Side chains at the interface of a minibinder and a bacterial UPF0225 protein

The surface this binder covers is a stretch of helix and loop lying beside several beta strands, with aromatic and aliphatic side chains set among polar and charged ones. It belongs to the bacterial UPF0225 protein ETSY2_43950, and the binder, a 71-residue minibinder, meets it mainly with its second and third helices. Every structure and outcome here is computed, and no binding has been measured.

The target sequence is: MTAPMMPTPCPCDSGPDYRACCGRFISGREQPDSAEALMRSRYTAYTQANAEYLMATWHPSQHDGLTADSLRESARALDWQRLEVLHSAGAGQAREGVVEFKAWYRKDGQLSALHERSRFVREGLQWFYVDGQLNPPAQYQKIGRNAPCPCGSGKKYKKCCGV

The starting binder is: QAARNRRNMSFFQQMYLLFFDKDRMKREIREAAGGDDSPEVQAEMKRVNEMFEGLFDLMLEMQKKQQQSSQ

Structure prediction before any mutation:
Amino acid sequence: MTAPMMPTPCPCDSGPDYRACCGRFISGREQPDSAEALMRSRYTAYTQANAEYLMATWHPSQHDGLTADSLRESARALDWQRLEVLHSAGAGQAREGVVEFKAWYRKDGQLSALHERSRFVREGLQWFYVDGQLNPPAQYQKIGRNAPCPCGSGKKYKKCCGV
Amino acid sequence: QAARNRRNMSFFQQMYLLFFDKDRMKREIREAAGGDDSPEVQAEMKRVNEMFEGLFDLMLEMQKKQQQSSQ
Repeated sequence: MTAPMMPTPCPCDSGPDYRACCGRFISGREQPDSAEALMRSRYTAYTQANAEYLMATWHPSQHDGLTADSLRESARALDWQRLEVLHSAGAGQAREGVVEFKAWYRKDGQLSALHERSRFVREGLQWFYVDGQLNPPAQYQKIGRNAPCPCGSGKKYKKCCGV
Repeated sequence: QAARNRRNMSFFQQMYLLFFDKDRMKREIREAAGGDDSPEVQAEMKRVNEMFEGLFDLMLEMQKKQQQSSQ
């Protein structure tokens, strides 16, 4: 549906509806203030095939040959289902950011995950997507802070090996 | 761009470039035909579309295989 005035959950799966989430950035009313906010807005733009927003937020160093028509066609090629942000850095006064995520898509009836660690830079007050590493190695252990520590101590991870 | 290596490019860069290359090839065919839209030109456009659909499927399969091997 292309009616953003209806209360609909934001495609980026952050929780708020679209208008209160990525719609703020895609409309140009506000600017993302973190790498994660930009990444979520770019994911939402892919679900909308909004090539203009994608071009405007892709770092100029990556624009060689970039055209809106080709980008729009590429955005329409996959049926994006949901987004899972695994780790993010780049807020406040940071000039660089990283977001590691899984974006789930369907093609020919099959559900698959895109797993990428994407790199972002801030120039002036604007965050830009630069590039990313597909299928990144596991640099962050996914041990919940309250989960049992893998060392077998019986303590929570945050109180043991997670200090 | 000298740092552009398809093996090291992000998924979004790879996907975009595939569709850009398709559009460029179709544009070159159209220009060589002088804007003519004969059945021969239409058939060539169809073959290009089919070739790039196959390449896209291959790209997706290679990404999934890499994902499995990095576990």

At the outset, the binder's second helix places F11, F12, M15, Y16, F19 and F20 against the target. Its third helix adds F56, L60 and several polar residues, among them D57, which forms a salt bridge with target K107. Each variant is made from the incumbent, the best design so far, and compared with it. All replacements are in the binder.

The first variant combines F12L and F19L, and predicted binding is much weaker. Binder F12 sits among target Y46, W80, F101, L114 and E116, whereas leucine touches W58 and L71 instead. Binder F19 lies along target E73, S74 and A77, and its leucine reaches only S70. Leucine is still hydrophobic, so the likely shortfall is shape: it lacks the broad face and reach of a ring. The loss cannot be divided between the two positions.

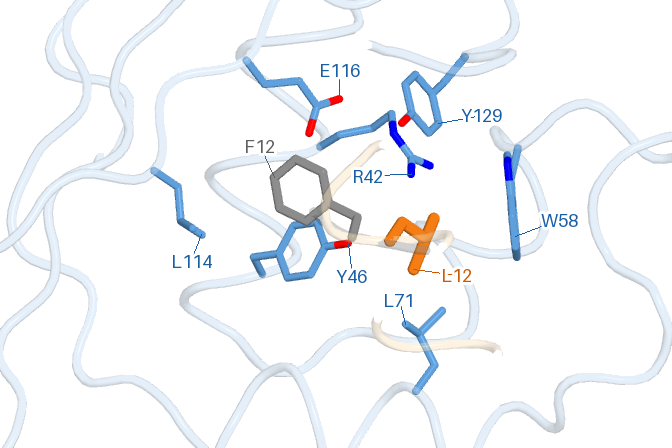
F12L is shown with the old side chain in gray, the new one in orange and target residues, including Y46, W58, L71 and L114, in blue. The close-ups each come from a single predicted structure, whose polar contacts are dashed; only those that persist from model to model count as bonds in the text.

With F19V and K22T, the design ranks worse. Valine touches target S70, E73 and S74 but falls short of A77, while threonine gives up the salt bridge between binder K22 and target E73. Binder M15 also loses target L78. Both replacements shorten side chains facing the same target helix, which plausibly loosens the hold on it.

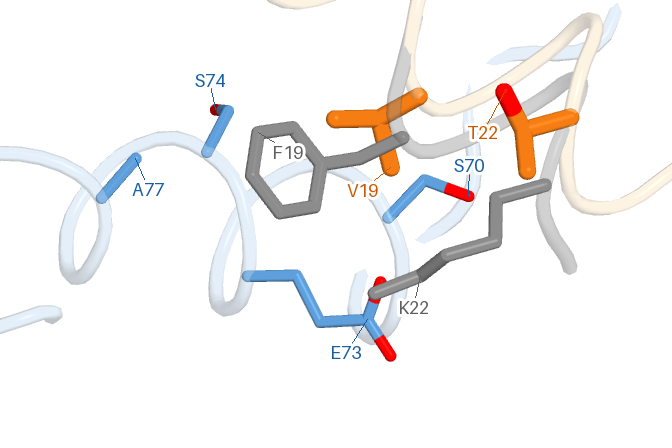
F19V and K22T are shown with target S70, E73, S74 and A77.

The pair M15Y and Y16M is predicted to weaken binding greatly. Tyrosine at 15 keeps methionine's contacts with target S74 and L78 and adds a hydrogen bond to the S74 backbone. Methionine at 16 still touches target L66 and L71, but drops the tyrosine's hydrogen bonds to the backbone of the G65 to T67 loop. Nearby, binder F11 loses target L78 and binder Q13 loses W58. Lost hydrogen bonds are a tempting explanation, but a bulky ring at 15 could just as well disturb how the helix sits.

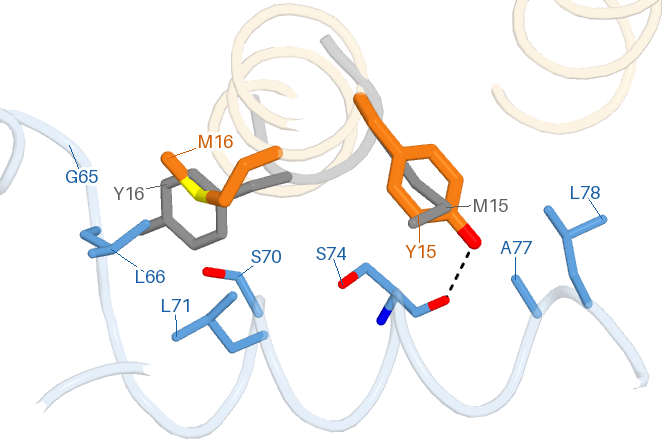
M15Y and Y16M are shown with target G65, L66, S70, L71, S74 and L78.

Next come Q13K and Q67Y, and predicted binding is stronger. Lysine at 13 stays against target W58 but loses glutamine's contacts with Q62 and D131. In the third helix, Q67 has hydrogen bonds to target N135 and the A113 backbone. Tyrosine instead lies across the strand residues A113, L114 and H115 and hydrogen bonds to K102. Meanwhile, binder N8 gains a backbone hydrogen bond with target L134, and binder S10 bonds to E116. A ring covering a strand is a plausible source of the gain, although neither replacement is tested alone. This variant becomes the incumbent.

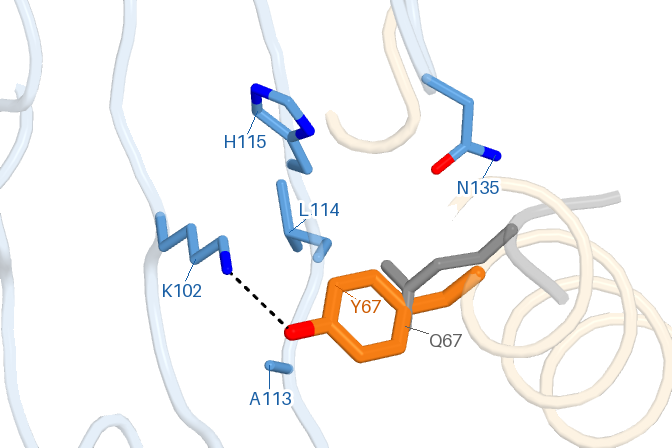
Q67Y is shown with target K102, A113, L114, H115 and N135.

Adding Q14M and Q71K leaves predicted binding about the same. Either residue at 14 only grazes target L134. At the binder's tip, Q71 hydrogen bonds to target K102, while lysine bonds to H115 and brings its positive charge close to that of K102. One hydrogen bond is traded for another at the edge of the site, and the incumbent stays.

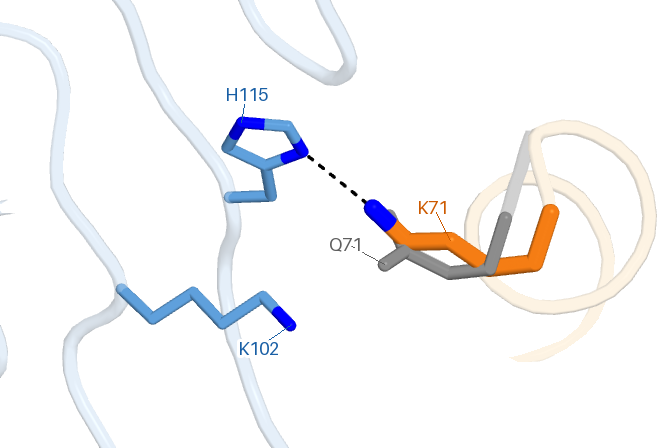
Q71K is shown with target K102 and H115.

Y16G together with L60V is predicted to strengthen binding. Glycine gives up the tyrosine's backbone hydrogen bonds and only brushes the target around L66, S70 and L71. Valine at 60 keeps target Y105 and K107 but loses L78. The gains appear in the neighbors: binder K13 now reaches target L66 and hydrogen bonds to the Q62 backbone, and binder M15 reaches W80. Removing bulk may let the second helix settle more favorably, which would also fit the poor result of the variant with methionine at 16. The tyrosine's hydrogen bonds are evidently dispensable. Both replacements are carried into the new incumbent.

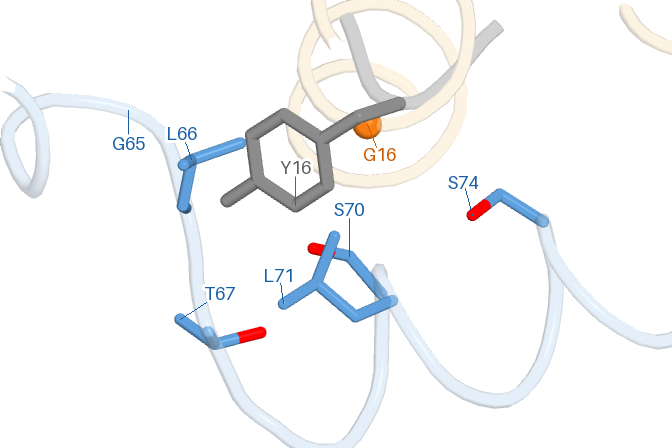
Y16G is shown with target G65, L66, T67, S70, L71 and S74.

The variant with F12P and K64R ranks far worse. The binder shifts on the target, and neither new residue holds a lasting contact. Gone are the contacts of F12 with the aromatic pocket, those of binder K64 with target Q110 and S112, and several hydrogen bonds from binder N8 and S10. Proline is the natural suspect, since it removes the ring and also lacks the backbone amide hydrogen that helices use.

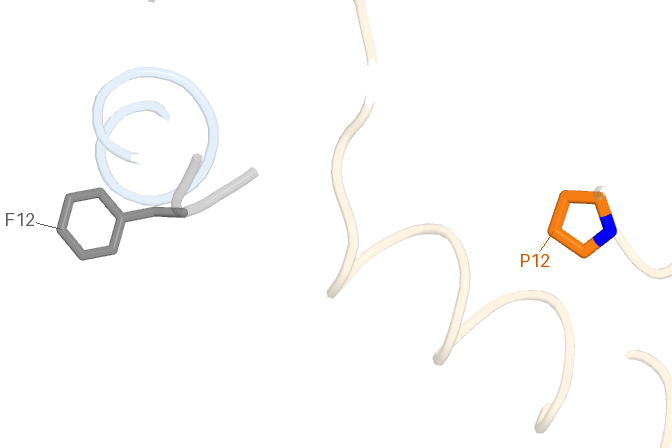
F12P is shown with the old binder laid onto the new pose, where no target residue is close enough to be drawn.

L17T and R27A make no clear difference to predicted binding. Binder L17 rests against target G65, and threonine replaces that contact with a hydrogen bond to the same residue's backbone. Position 27 does not engage the target as either arginine or alanine. The exchange at 17 appears roughly even, and neither replacement is kept.

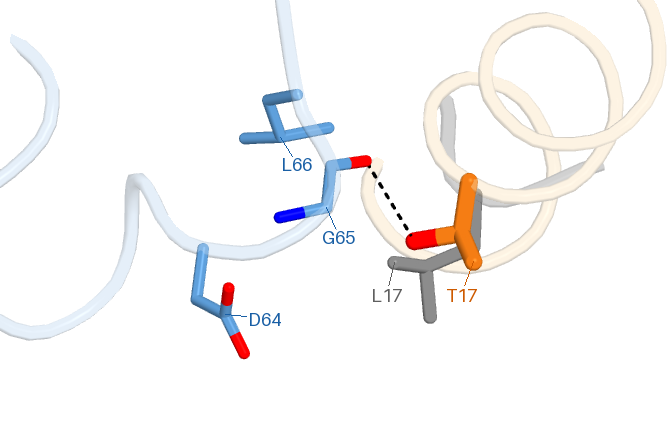
L17T is shown with target D64, G65 and L66.

When S38T is paired with K64R, the design ranks level with the incumbent. Loop position 38 makes no regular contact before or after. Arginine at 64 keeps lysine's partners, target Q110 and S112, and hydrogen bonds to S112 and the backbones of K107 and Q110. The extra bonds bring no evident gain, perhaps because they compete with water, and the variant is set aside. Since arginine is tolerated here, the earlier large loss points to F12P.

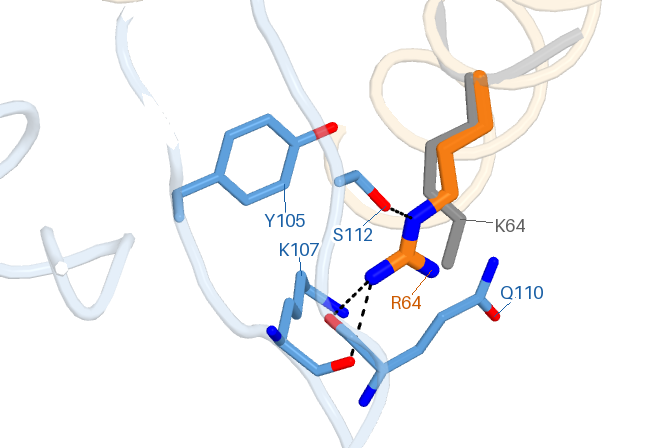
K64R is shown with target Y105, K107, Q110 and S112.

Predicted binding is essentially unchanged by F20Y and D23F. Tyrosine at 20 covers target G65, L66 and T67 just as phenylalanine does. Phenylalanine at 23 removes a negative charge near target E73 and lies against D69, S70 and E73. That looks favorable, but these polar residues may offer a ring little hydrophobic reward. The incumbent stands.

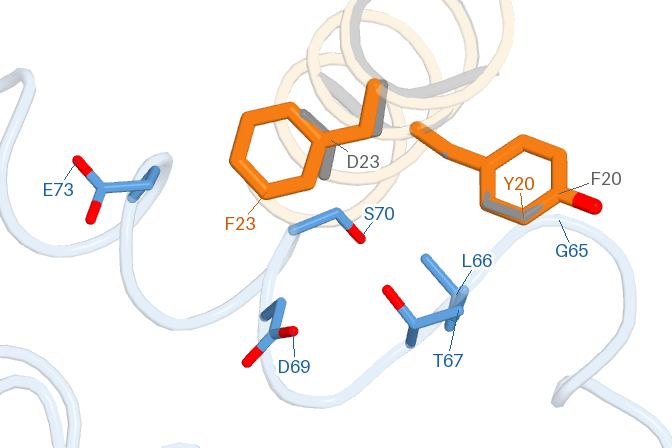
F20Y and D23F are shown with target G65, L66, T67, D69, S70 and E73.

A variant carrying N8G and K64R ranks about the same and is not kept. Binder residue 8 hydrogen bonds to target L134 backbone to backbone, so glycine preserves the bond without a side chain. Arginine at 64 again bonds to target K107, Q110 and S112, and again no benefit shows.

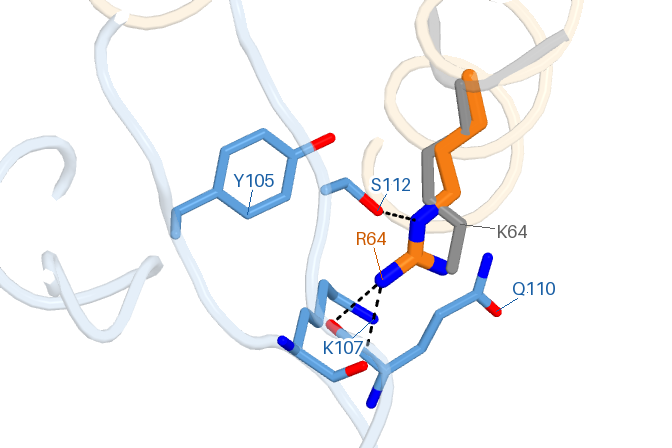
K64R is shown as it sits in this variant, with target Y105, K107, Q110 and S112.

For M9Q and D23A, predicted binding neither rises nor falls appreciably. Loop residue 9 only skims target G132 and L134 in either form. Alanine at 23 removes the like charge beside target E73 and makes no contact of its own. Two different ways of removing that charge have now brought no gain, suggesting that the repulsion is mild. The incumbent is retained.

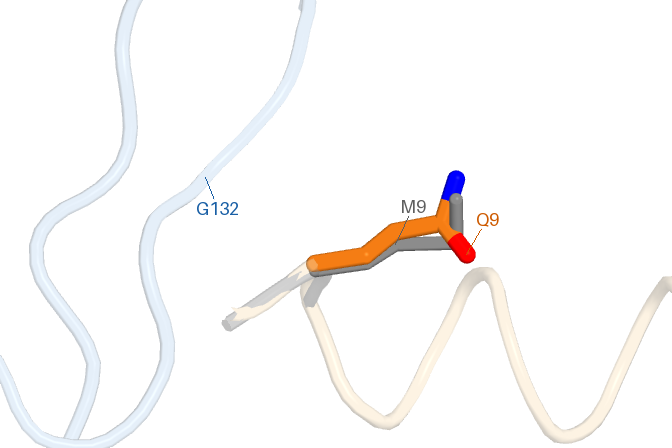
M9Q is shown with target G132.

F11L and G16A leave the ranking about where it is. Binder F11 touches target L78, L114 and L134 and has a backbone hydrogen bond to E116, while leucine keeps only L114. Alanine at 16, like glycine, makes just glancing contact, so there seems to be room for a methyl group. The contacts do not explain why the losses at 11 cost so little. Neither replacement goes forward.

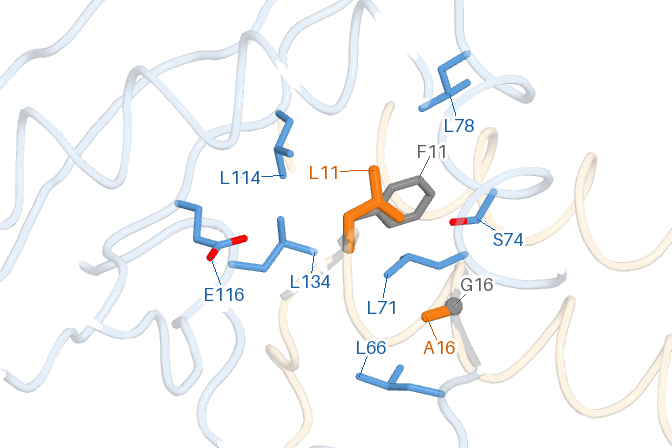
F11L and G16A are shown with target L66, L71, S74, L78, L114, E116 and L134.

With S10R and G16S, the design ranks far worse. The prediction no longer places the binder reliably, so no new contacts can be read. In the incumbent, binder S10 fits against target G132, bonds to its backbone and hydrogen bonds to E116 and Y129. Arginine may be too large for that niche, even with an acidic residue nearby, but serine at 16 could also contribute.

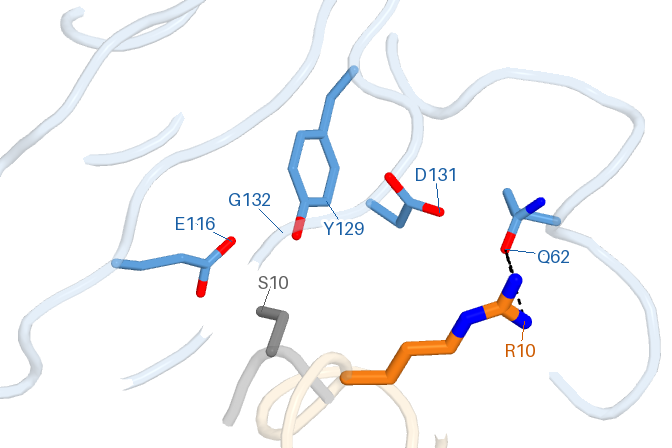
S10R is shown with target Q62, E116, Y129, D131 and G132.

Predicted binding is much weaker with F11H and S70Y. Here too, the binder's position is too uncertain to yield contacts. Histidine puts a polar ring where binder F11 meets target leucines, which may suit them less than the tolerated leucine does. Tyrosine also adds considerable bulk where binder S70 touches target N135, and the two effects cannot be separated.

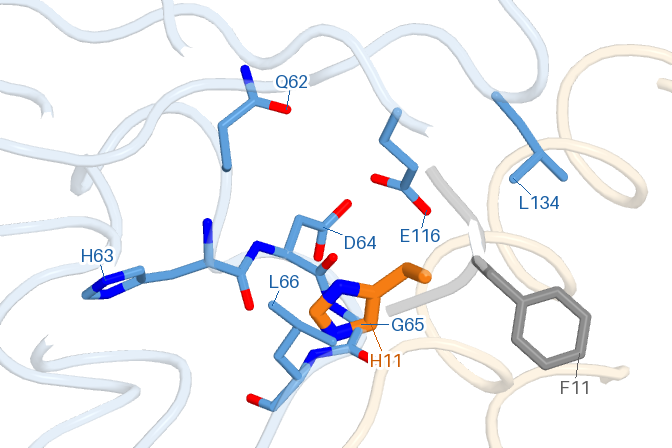
F11H is shown with the variant laid onto the earlier design's pose, alongside target Q62, G65, L66, E116 and L134.

Combining F12Y with K13A is predicted to weaken binding. Tyrosine stays among target Y46, W80, F101 and L114 but loses E116. Alanine at 13 keeps target W58 while giving up L66 and the hydrogen bond to the Q62 backbone. Binder N8 and S10 lose hydrogen bonds as well. The added hydroxyl may fit the pocket poorly, or the shortened residue 13 may deprive the helix of support.

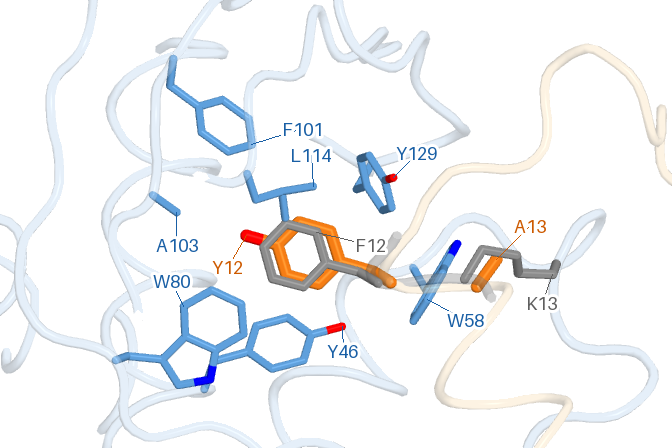
F12Y and K13A are shown with target Y46, W58, W80, F101, L114 and Y129.

The best design overall carries Q13K, Y16G, L60V and Q67Y. It ranks better than the starting binder, and its interface is predicted with confidence.

Its sequence is: QAARNRRNMSFFKQMGLLFFDKDRMKREIREAAGGDDSPEVQAEMKRVNEMFEGLFDLMVEMQKKQYQSSQ

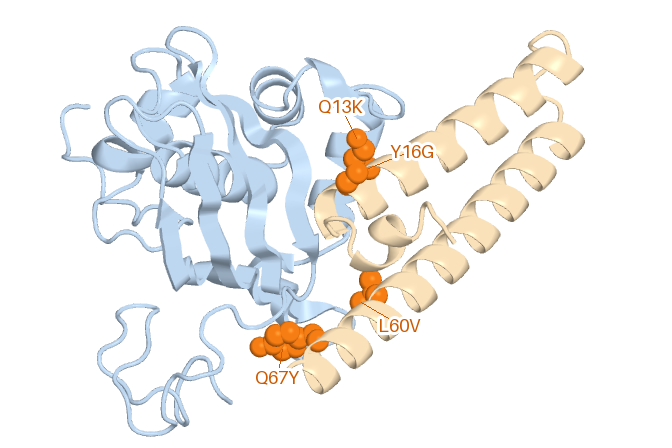
The whole final complex is shown with the target in pale blue, the binder in pale orange and the side chains that differ from the start as orange spheres.

For this target, the predictions favor phenylalanine at binder position 12, filling the pocket of target Y46, W80, F101 and L114. Every variant that replaces it ranks worse, though each also carries a second replacement. Around it, they favor serine at 10, a hydrophobic residue at 11, lysine at 13, methionine at 15 and glycine or alanine at 16. Along the target helix bearing E73 and A77, they favor F19 together with the salt bridge from K22. In the binder's third helix, the preferred combination has valine at 60 and tyrosine at 67, the latter covering target A113 and H115.

The predictions argue against shrinking the rings at 12 and 19 and against proline at 12. With less certainty about which replacement is responsible, they also disfavor bulk at 10, 15, 16 or 70 and a polar ring at 11. Binder positions 8, 9, 14, 17, 20, 23, 27, 38, 64 and 71 tolerate the replacements tried, and extra contacts at these outlying sites bring no clear gain in predicted binding.